Antibody Fv design against ribosomal protein uL23

The target was large ribosomal subunit protein uL23 from Candidatus Gottesmanbacteria, possibly just one domain of it. The site combined a helix, the loop after it and a stretch near the N-terminus. All structures and outcomes here were predicted by a model, and experiments might show something different.

Target sequence: MKNSVIVVRPIISERSLSDAQKGVFTFEVVKNATKGKAASEISRLFNVKVTGITSQIVKGKTRFAGRKRIKVRQPDIKKVRVTLTKGQTITLFEVGQTA

Starting Fv: VH: QVQLQQSAAELARPGASVKMSCKASGYDFTGHAMHWVKQRPGQGLEWIGYINPLFDVIEYNQNFKDKTTLTADKSSSTAYMQLNSLTSEDSAVYYCARMQGISHRYYWGQGTLVTVSA VL: DIVLTQSPASLAVSLGQRATISCRASESVKYQRRNLLNWFQQTPGQPPKLLIYGASNLASGVPARFSGSGSGTDFSLNIHPMEEDDTAMYFCQQPYSSSITFGGGTKLEIK

Structure prediction before any mutation:
Amino acid sequence: MKNSVIVVRPIISERSLSDAQKGVFTFEVVKNATKGKAASEISRLFNVKVTGITSQIVKGKTRFAGRKRIKVRQPDIKKVRVTLTKGQTITLFEVGQTA
Amino acid sequence: QVQLQQSAAELARPGASVKMSCKASGYDFTGHAMHWVKQRPGQGLEWIGYINPLFDVIEYNQNFKDKTTLTADKSSSTAYMQLNSLTSEDSAVYYCARMQGISHRYYWGQGTLVTVSA
Amino acid sequence: DIVLTQSPASLAVSLGQRATISCRASESVKYQRRNLLNWFQQTPGQPPKLLIYGASNLASGVPARFSGSGSGTDFSLNIHPMEEDDTAMYFCQQPYSSSITFGGGTKLEIK
Repeated sequence: MKNSVIVVRPIISERSLSDAQKGVFTFEVVKNATKGKAASEISRLFNVKVTGITSQIVKGKTRFAGRKRIKVRQPDIKKVRVTLTKGQTITLFEVGQTA
Repeated sequence: QVQLQQSAAELARPGASVKMSCKASGYDFTGHAMHWVKQRPGQGLEWIGYINPLFDVIEYNQNFKDKTTLTADKSSSTAYMQLNSLTSEDSAVYYCARMQGISHRYYWGQGTLVTVSA
Repeated sequence: DIVLTQSPASLAVSLGQRATISCRASESVKYQRRNLLNWFQQTPGQPPKLLIYGASNLASGVPARFSGSGSGTDFSLNIHPMEEDDTAMYFCQQPYSSSITFGGGTKLEIK
């Protein structure tokens, strides 16, 4: 039975935390999710109203892994950036950064 | 306060259709999914699906996809569920509910009883 | 779909004693270190009432004799001490998946 979780994880980085202070929240979603579906699921999971969403595919990088340094290409991911109704936030991004 | 007011009980014959309503108040109807749940007498709870009026997103339990139609009217803050091709197996109480994945608060309507008899 | 298996299906407990109901999920319901597993109480003729959310968090207005525990796939609801008002049906529910599911229910009665 396949897991139907559409919002895979929050993307936590220096940039995404900075964006969160400006009201923009960044997530990895399953590649086949439409923007409407992703927005609905973020709203459901975090009890917020999504007012805007954009998406992009982030190409996987090639790196070398293990002691033998085998060449590995990481999978592509689908990233969405959402904005919320004024005054709402998603607390997963509260590990804030200095401005 | 959040309130979900459901329509009155329905008595229907096999093969007919019924459409019930769930009127929401006390929150922004367009920002949240409305869920529907079936409970036959003495039985457990069975999730039917949800509709989120934002972006018109609808999800169905696969078992109800051909039985039910979910709609919403944003101007009246009312969600609707239609049951088609009624059989005795459709006799149940149907709840609308606002459910959240992480929230400690959710709200249920009072239920609409549907009775299907020959 | 994520199947929730409750046990026992029926349980009779003496006043003042401990009642324990288990719920096992067919897949983990842990999202970002949070266990998305709720417990509901339902008395006849009423809609379900939230008791526990996030596996172990007590809902507002629920007596402290109710508690929840577990992680990932295995969860328990405990009631101690058992009181007359606790006679009801109890359901677990996972809101982890967009395809929400409920456990089959446990009927709890005074012995």

Residues are numbered sequentially along each chain, and those not marked heavy-chain or light-chain belong to the target. Each step applied swaps to the reference, the best design up to that point.

1. Heavy-chain G31Q with light-chain Y96L made the design far less likely to bind, by the model. No reliable pose emerged. Heavy-chain G31 had sat at the fringe of S43, V48 and K49, while light-chain Y96 had rested on V5 and hydrogen-bonded to R44 through its backbone. Crowding at the glycine or loss of the ring could have been responsible.

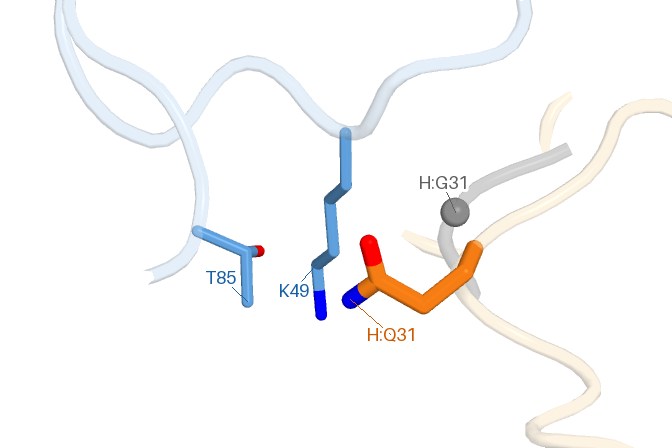
Heavy-chain G31Q overlaid on the reference pose near K49 and T85, with the old side chain gray, the new one orange and target residues blue. The close-ups each come from a single predicted structure, whose polar contacts are dashed; the text goes by what most predictions agree on, which may be fewer bonds.

2. With heavy-chain Y50R and light-chain Y31F, the modelled interaction got much weaker, and the Fv could not be placed with confidence. Heavy-chain Y50 had hydrogen-bonded to E41. Light-chain Y31 had lain against V5 and F46 and bonded to the V7 backbone. Arginine might have paired with E41, but it also brought positive charge toward a helix carrying K37 and R44.

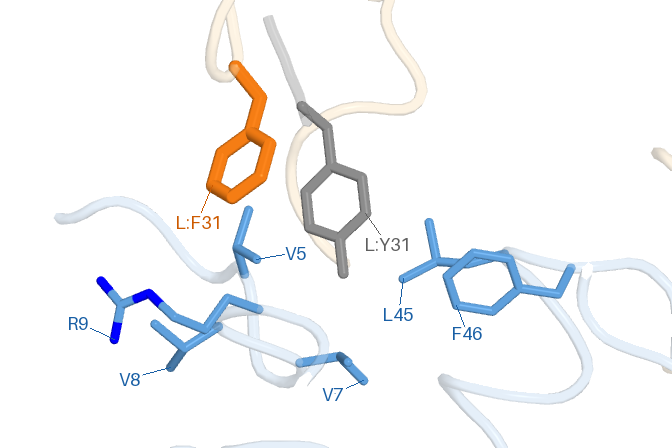
Light-chain Y31F overlaid on the reference pose beside V5, V7 and F46.

3. Heavy-chain N52L plus F55I was far inferior by the score and left the pose uncertain. In CDR-H2, heavy-chain N52 had hydrogen-bonded to S40, and heavy-chain F55 had covered G36 and A39. Leucine cannot make that side-chain bond, and isoleucine probably covered the flat helix face less well than a ring.

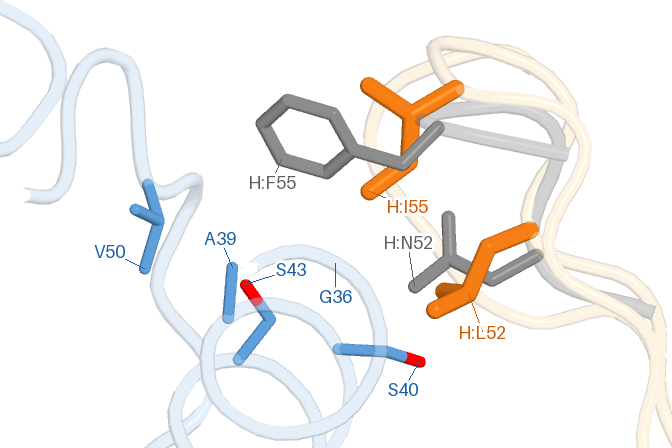
Heavy-chain N52L and F55I overlaid on the reference pose at G36, A39 and S40.

4. Heavy-chain Q100D strengthened the modelled interaction and became the reference. This CDR-H3 residue lay against N47 both before and after, so the contacts did not explain the gain. A negative charge may have suited the neighbourhood of R44.

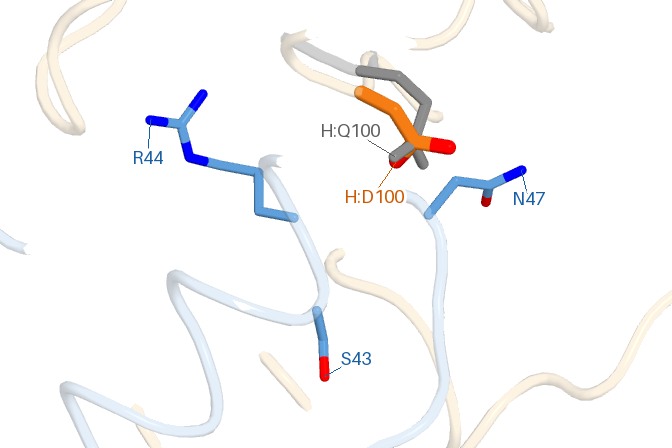
Heavy-chain Q100D with S43, R44 and N47.

5. Heavy-chain N52S was inferior by the score and was dropped. Asparagine had both pressed against S40 and hydrogen-bonded to it, whereas the shorter serine only grazed it. Heavy-chain T30 and L54 also lost their contacts with K49, suggesting that the surrounding loops had loosened.

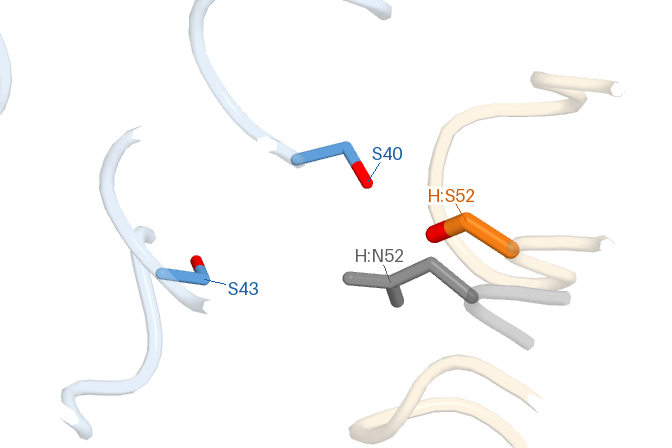
Heavy-chain N52S beside S40 and S43.

6. Light-chain Y31F alone left the modelled interaction about the same, and the reference stood. Phenylalanine kept the contact with F46 but gave up V5 and the bond to the V7 backbone. The hydroxyl therefore seemed dispensable, which pointed to heavy-chain Y50R as the likelier problem in step 2.

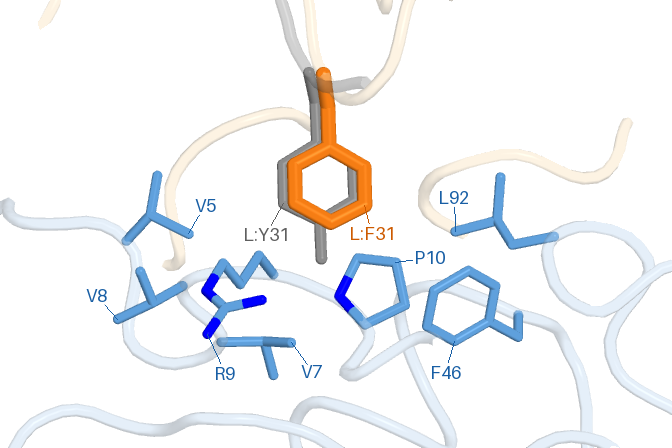
Light-chain Y31F among V5, V7 and F46.

7. Combining heavy-chain E59Q and I102M made binding far less likely, by the model, with no dependable pose. Heavy-chain E59 had formed a salt bridge with K37, which neutral glutamine cannot do. Heavy-chain I102 had leaned on F46 and bonded backbone to backbone with L45, a fit that flexible methionine may have disturbed. Neither swap was tested alone.

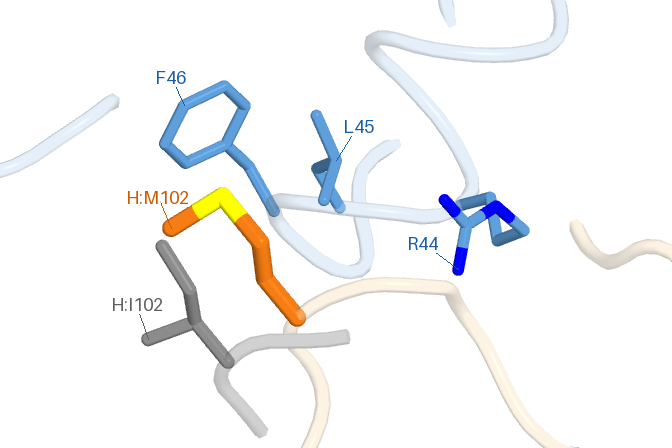
Heavy-chain I102M overlaid on the reference pose near R44, L45 and F46.

8. Light-chain Y31V with I100E greatly weakened the modelled interaction. The pose was again unresolved. Valine removed the ring that had reached V5 and F46, and glutamate put a charge where light-chain I100 had only brushed R44. A nearby arginine was evidently not enough to make this pair of swaps favorable.

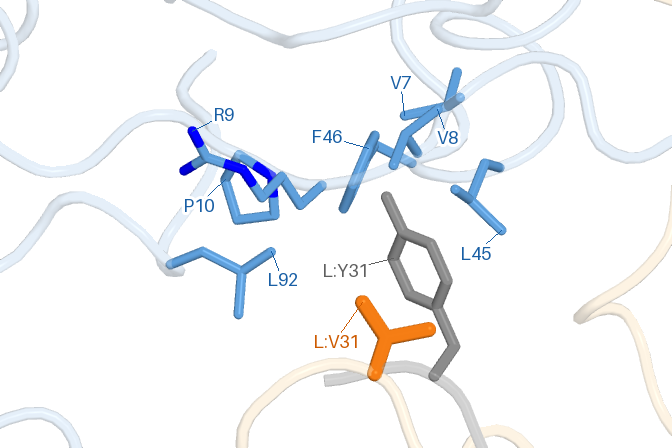
Light-chain Y31V with V7, P10 and F46.

9. Light-chain Q32Y was about level by the score and was not kept. Tyrosine lay against P10 and L92 just as glutamine had, so the larger side chain found no new partner.

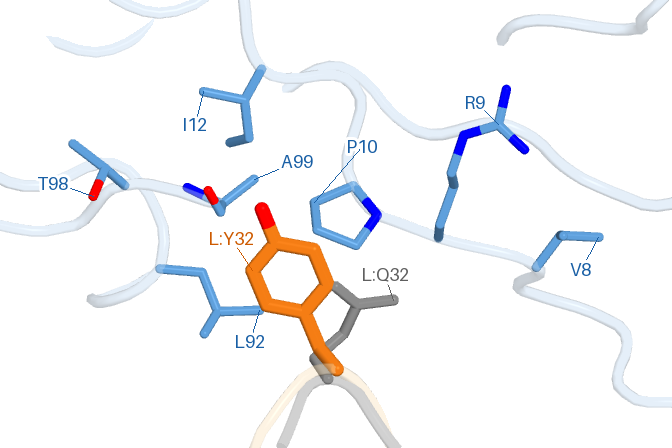
Light-chain Q32Y next to P10 and L92.

10. Heavy-chain A33Q together with N52S was far superior by the score, and both swaps entered the reference. Alanine had made no lasting contact, but glutamine reached from CDR-H1 to hydrogen-bond with S40 and E41 and lie along R44. Heavy-chain S52 bonded to S40, while heavy-chain Y50 lost its bond to E41 and heavy-chain T30 its bond to K49. Since the serine alone had been unfavorable, the glutamine probably drove the gain, perhaps using room that the serine freed.

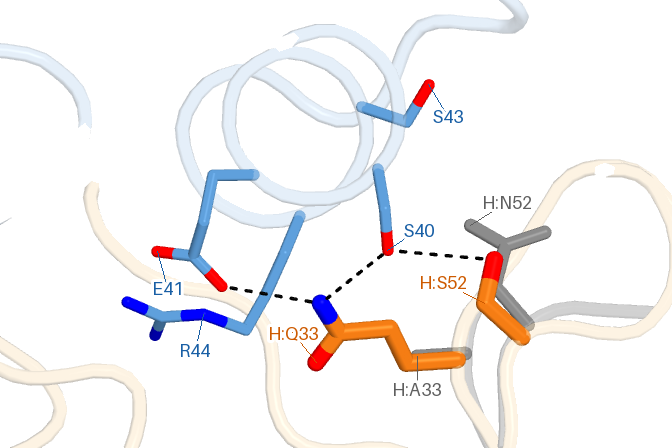
Heavy-chain A33Q and N52S facing S40, E41 and R44.

11. Light-chain Y31F with Q32Y made the design more likely to bind, by the model, and the pair was carried forward. Light-chain F31 traded the bond to the V7 backbone for broad packing across V7, V8, R9, P10 and F46. Light-chain Y32 kept P10 but left L92. In CDR-H3, heavy-chain M99 and D100 gained contact with R44, and heavy-chain S103 with F46. Each swap had been neutral alone on an earlier reference, so the benefit may have depended on their pairing or on step 10.

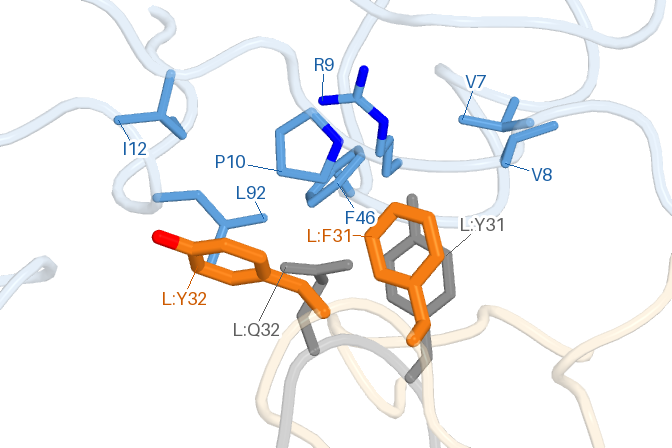
Light-chain Y31F and Q32Y along V7, V8, R9, P10 and F46.

12. The modelled interaction got much weaker with heavy-chain Q33A and S103Y. Returning to alanine erased the bonds to S40 and E41 and the packing on R44, although heavy-chain Y50 regained E41. Heavy-chain Y103 still touched F46 and N47 but lacked the serine's backbone bond to L45, and heavy-chain M99 and D100 let go of R44. The result fitted an important role for the glutamine, though the bulky tyrosine may have contributed.

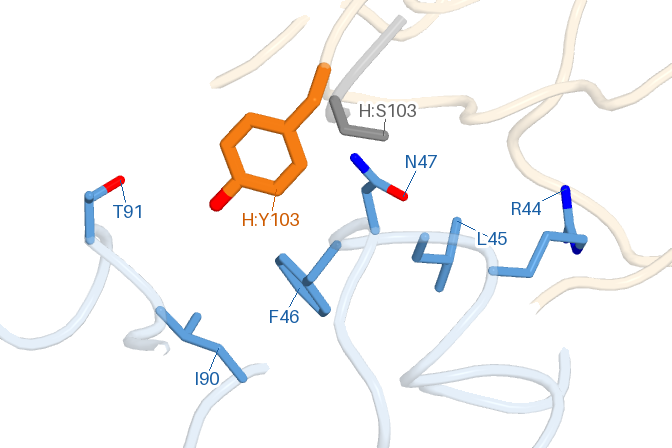
Heavy-chain S103Y near L45, F46 and N47.

13. Heavy-chain Y50S plus F55I proved far inferior by the score. Heavy-chain F55 had spanned G36, A39, S40 and V50, of which isoleucine retained only S40. Heavy-chain S50 lost the tyrosine's light touch on S40 and E41, and heavy-chain V57 slipped off K37. As in step 3, less coverage of the helix was a plausible cause, but neither swap was isolated.

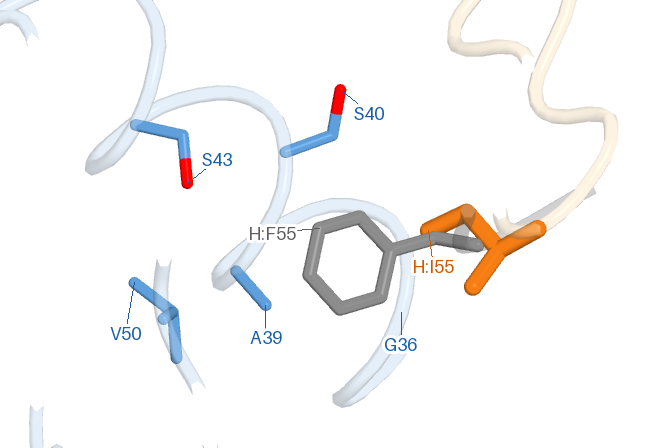
Heavy-chain F55I against G36, A39, S40 and V50.

14. Light-chain R34K made no real difference to predicted binding and was set aside. Both side chains were positively charged and only skimmed L92 at the rim of the site.

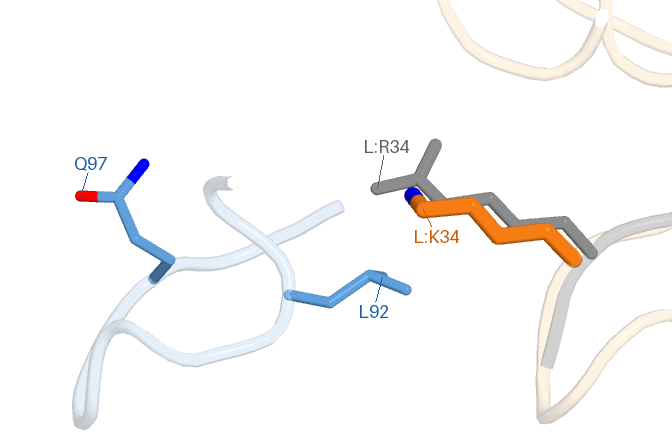
Light-chain R34K near L92 and Q97.

15. After heavy-chain R105K and light-chain P95Q, the design was far less likely to bind, by the model. Lysine lost the arginine's packing on N47. Light-chain Q95 kept the backbone bond to R44, but heavy-chain M99 and D100 lost R44 and heavy-chain S103 lost F46. Either the arginine or the rigid proline may have helped hold CDR-H3 in place.

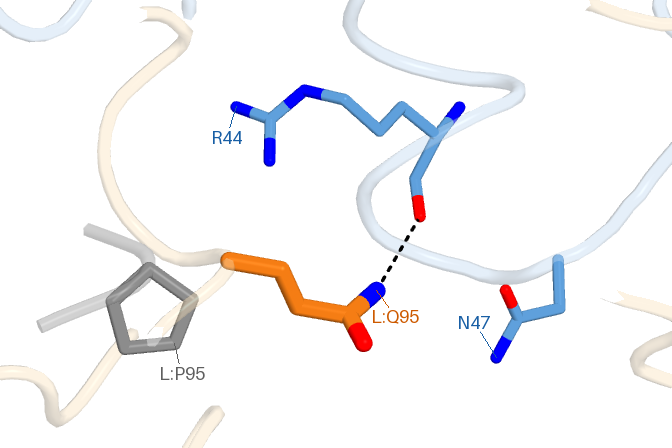
Light-chain P95Q with R44 and N47.

16. Heavy-chain L54S with light-chain L36N gave a much weaker modelled interaction. Leucine had lain along K49, whose long side chain offers a hydrophobic surface, and serine made no lasting contact. Light-chain position 36 stayed marginal to L45. Heavy-chain H32 lost N47 and V48, and heavy-chain Q33 lost E41. New bonds from heavy-chain Y50 to S40 and E41 apparently did not compensate.

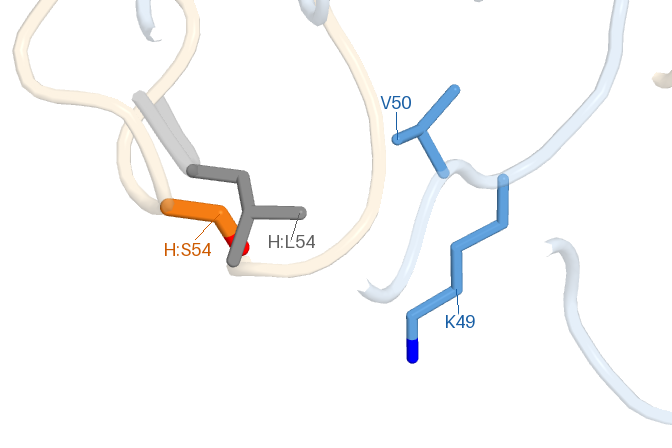
Heavy-chain L54S beside K49 and V50.

The best design came from step 11 and carried heavy-chain A33Q, N52S and Q100D with light-chain Y31F and Q32Y. It was far superior to the start by the score, with a confidently predicted interface.

Final Fv: VH: QVQLQQSAAELARPGASVKMSCKASGYDFTGHQMHWVKQRPGQGLEWIGYISPLFDVIEYNQNFKDKTTLTADKSSSTAYMQLNSLTSEDSAVYYCARMDGISHRYYWGQGTLVTVSA VL: DIVLTQSPASLAVSLGQRATISCRASESVKFYRRNLLNWFQQTPGQPPKLLIYGASNLASGVPARFSGSGSGTDFSLNIHPMEEDDTAMYFCQQPYSSSITFGGGTKLEIK

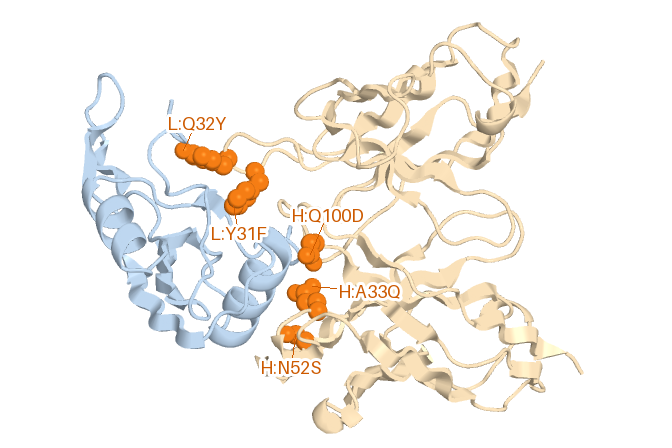
The whole final complex, with the target pale blue, the binder pale orange and side chains that differ from the start as orange spheres.

The predictions favored a polar side chain long enough to reach S40 and E41, supplied by heavy-chain Q33 with S52 alongside. They also favored aspartate at heavy-chain 100 near R44, and aromatic rings at light-chain 31 and 32 over the V7 to P10 stretch and F46. The best design retained a ring on G36 and A39 (heavy-chain F55), acids opposite K37 and K49 (heavy-chain E59 and D28), leucine along K49 (heavy-chain L54), and backbone bonds from CDR-H3 and CDR-L3 to the R44–L45 stretch. The model disfavored heavy-chain N52S without Q33, as well as designs that removed interface rings, neutralized the partner of K37, shortened heavy-chain L54 or loosened the hold of CDR-H3. Most of those warnings came from paired swaps, so they were less certain for any single position.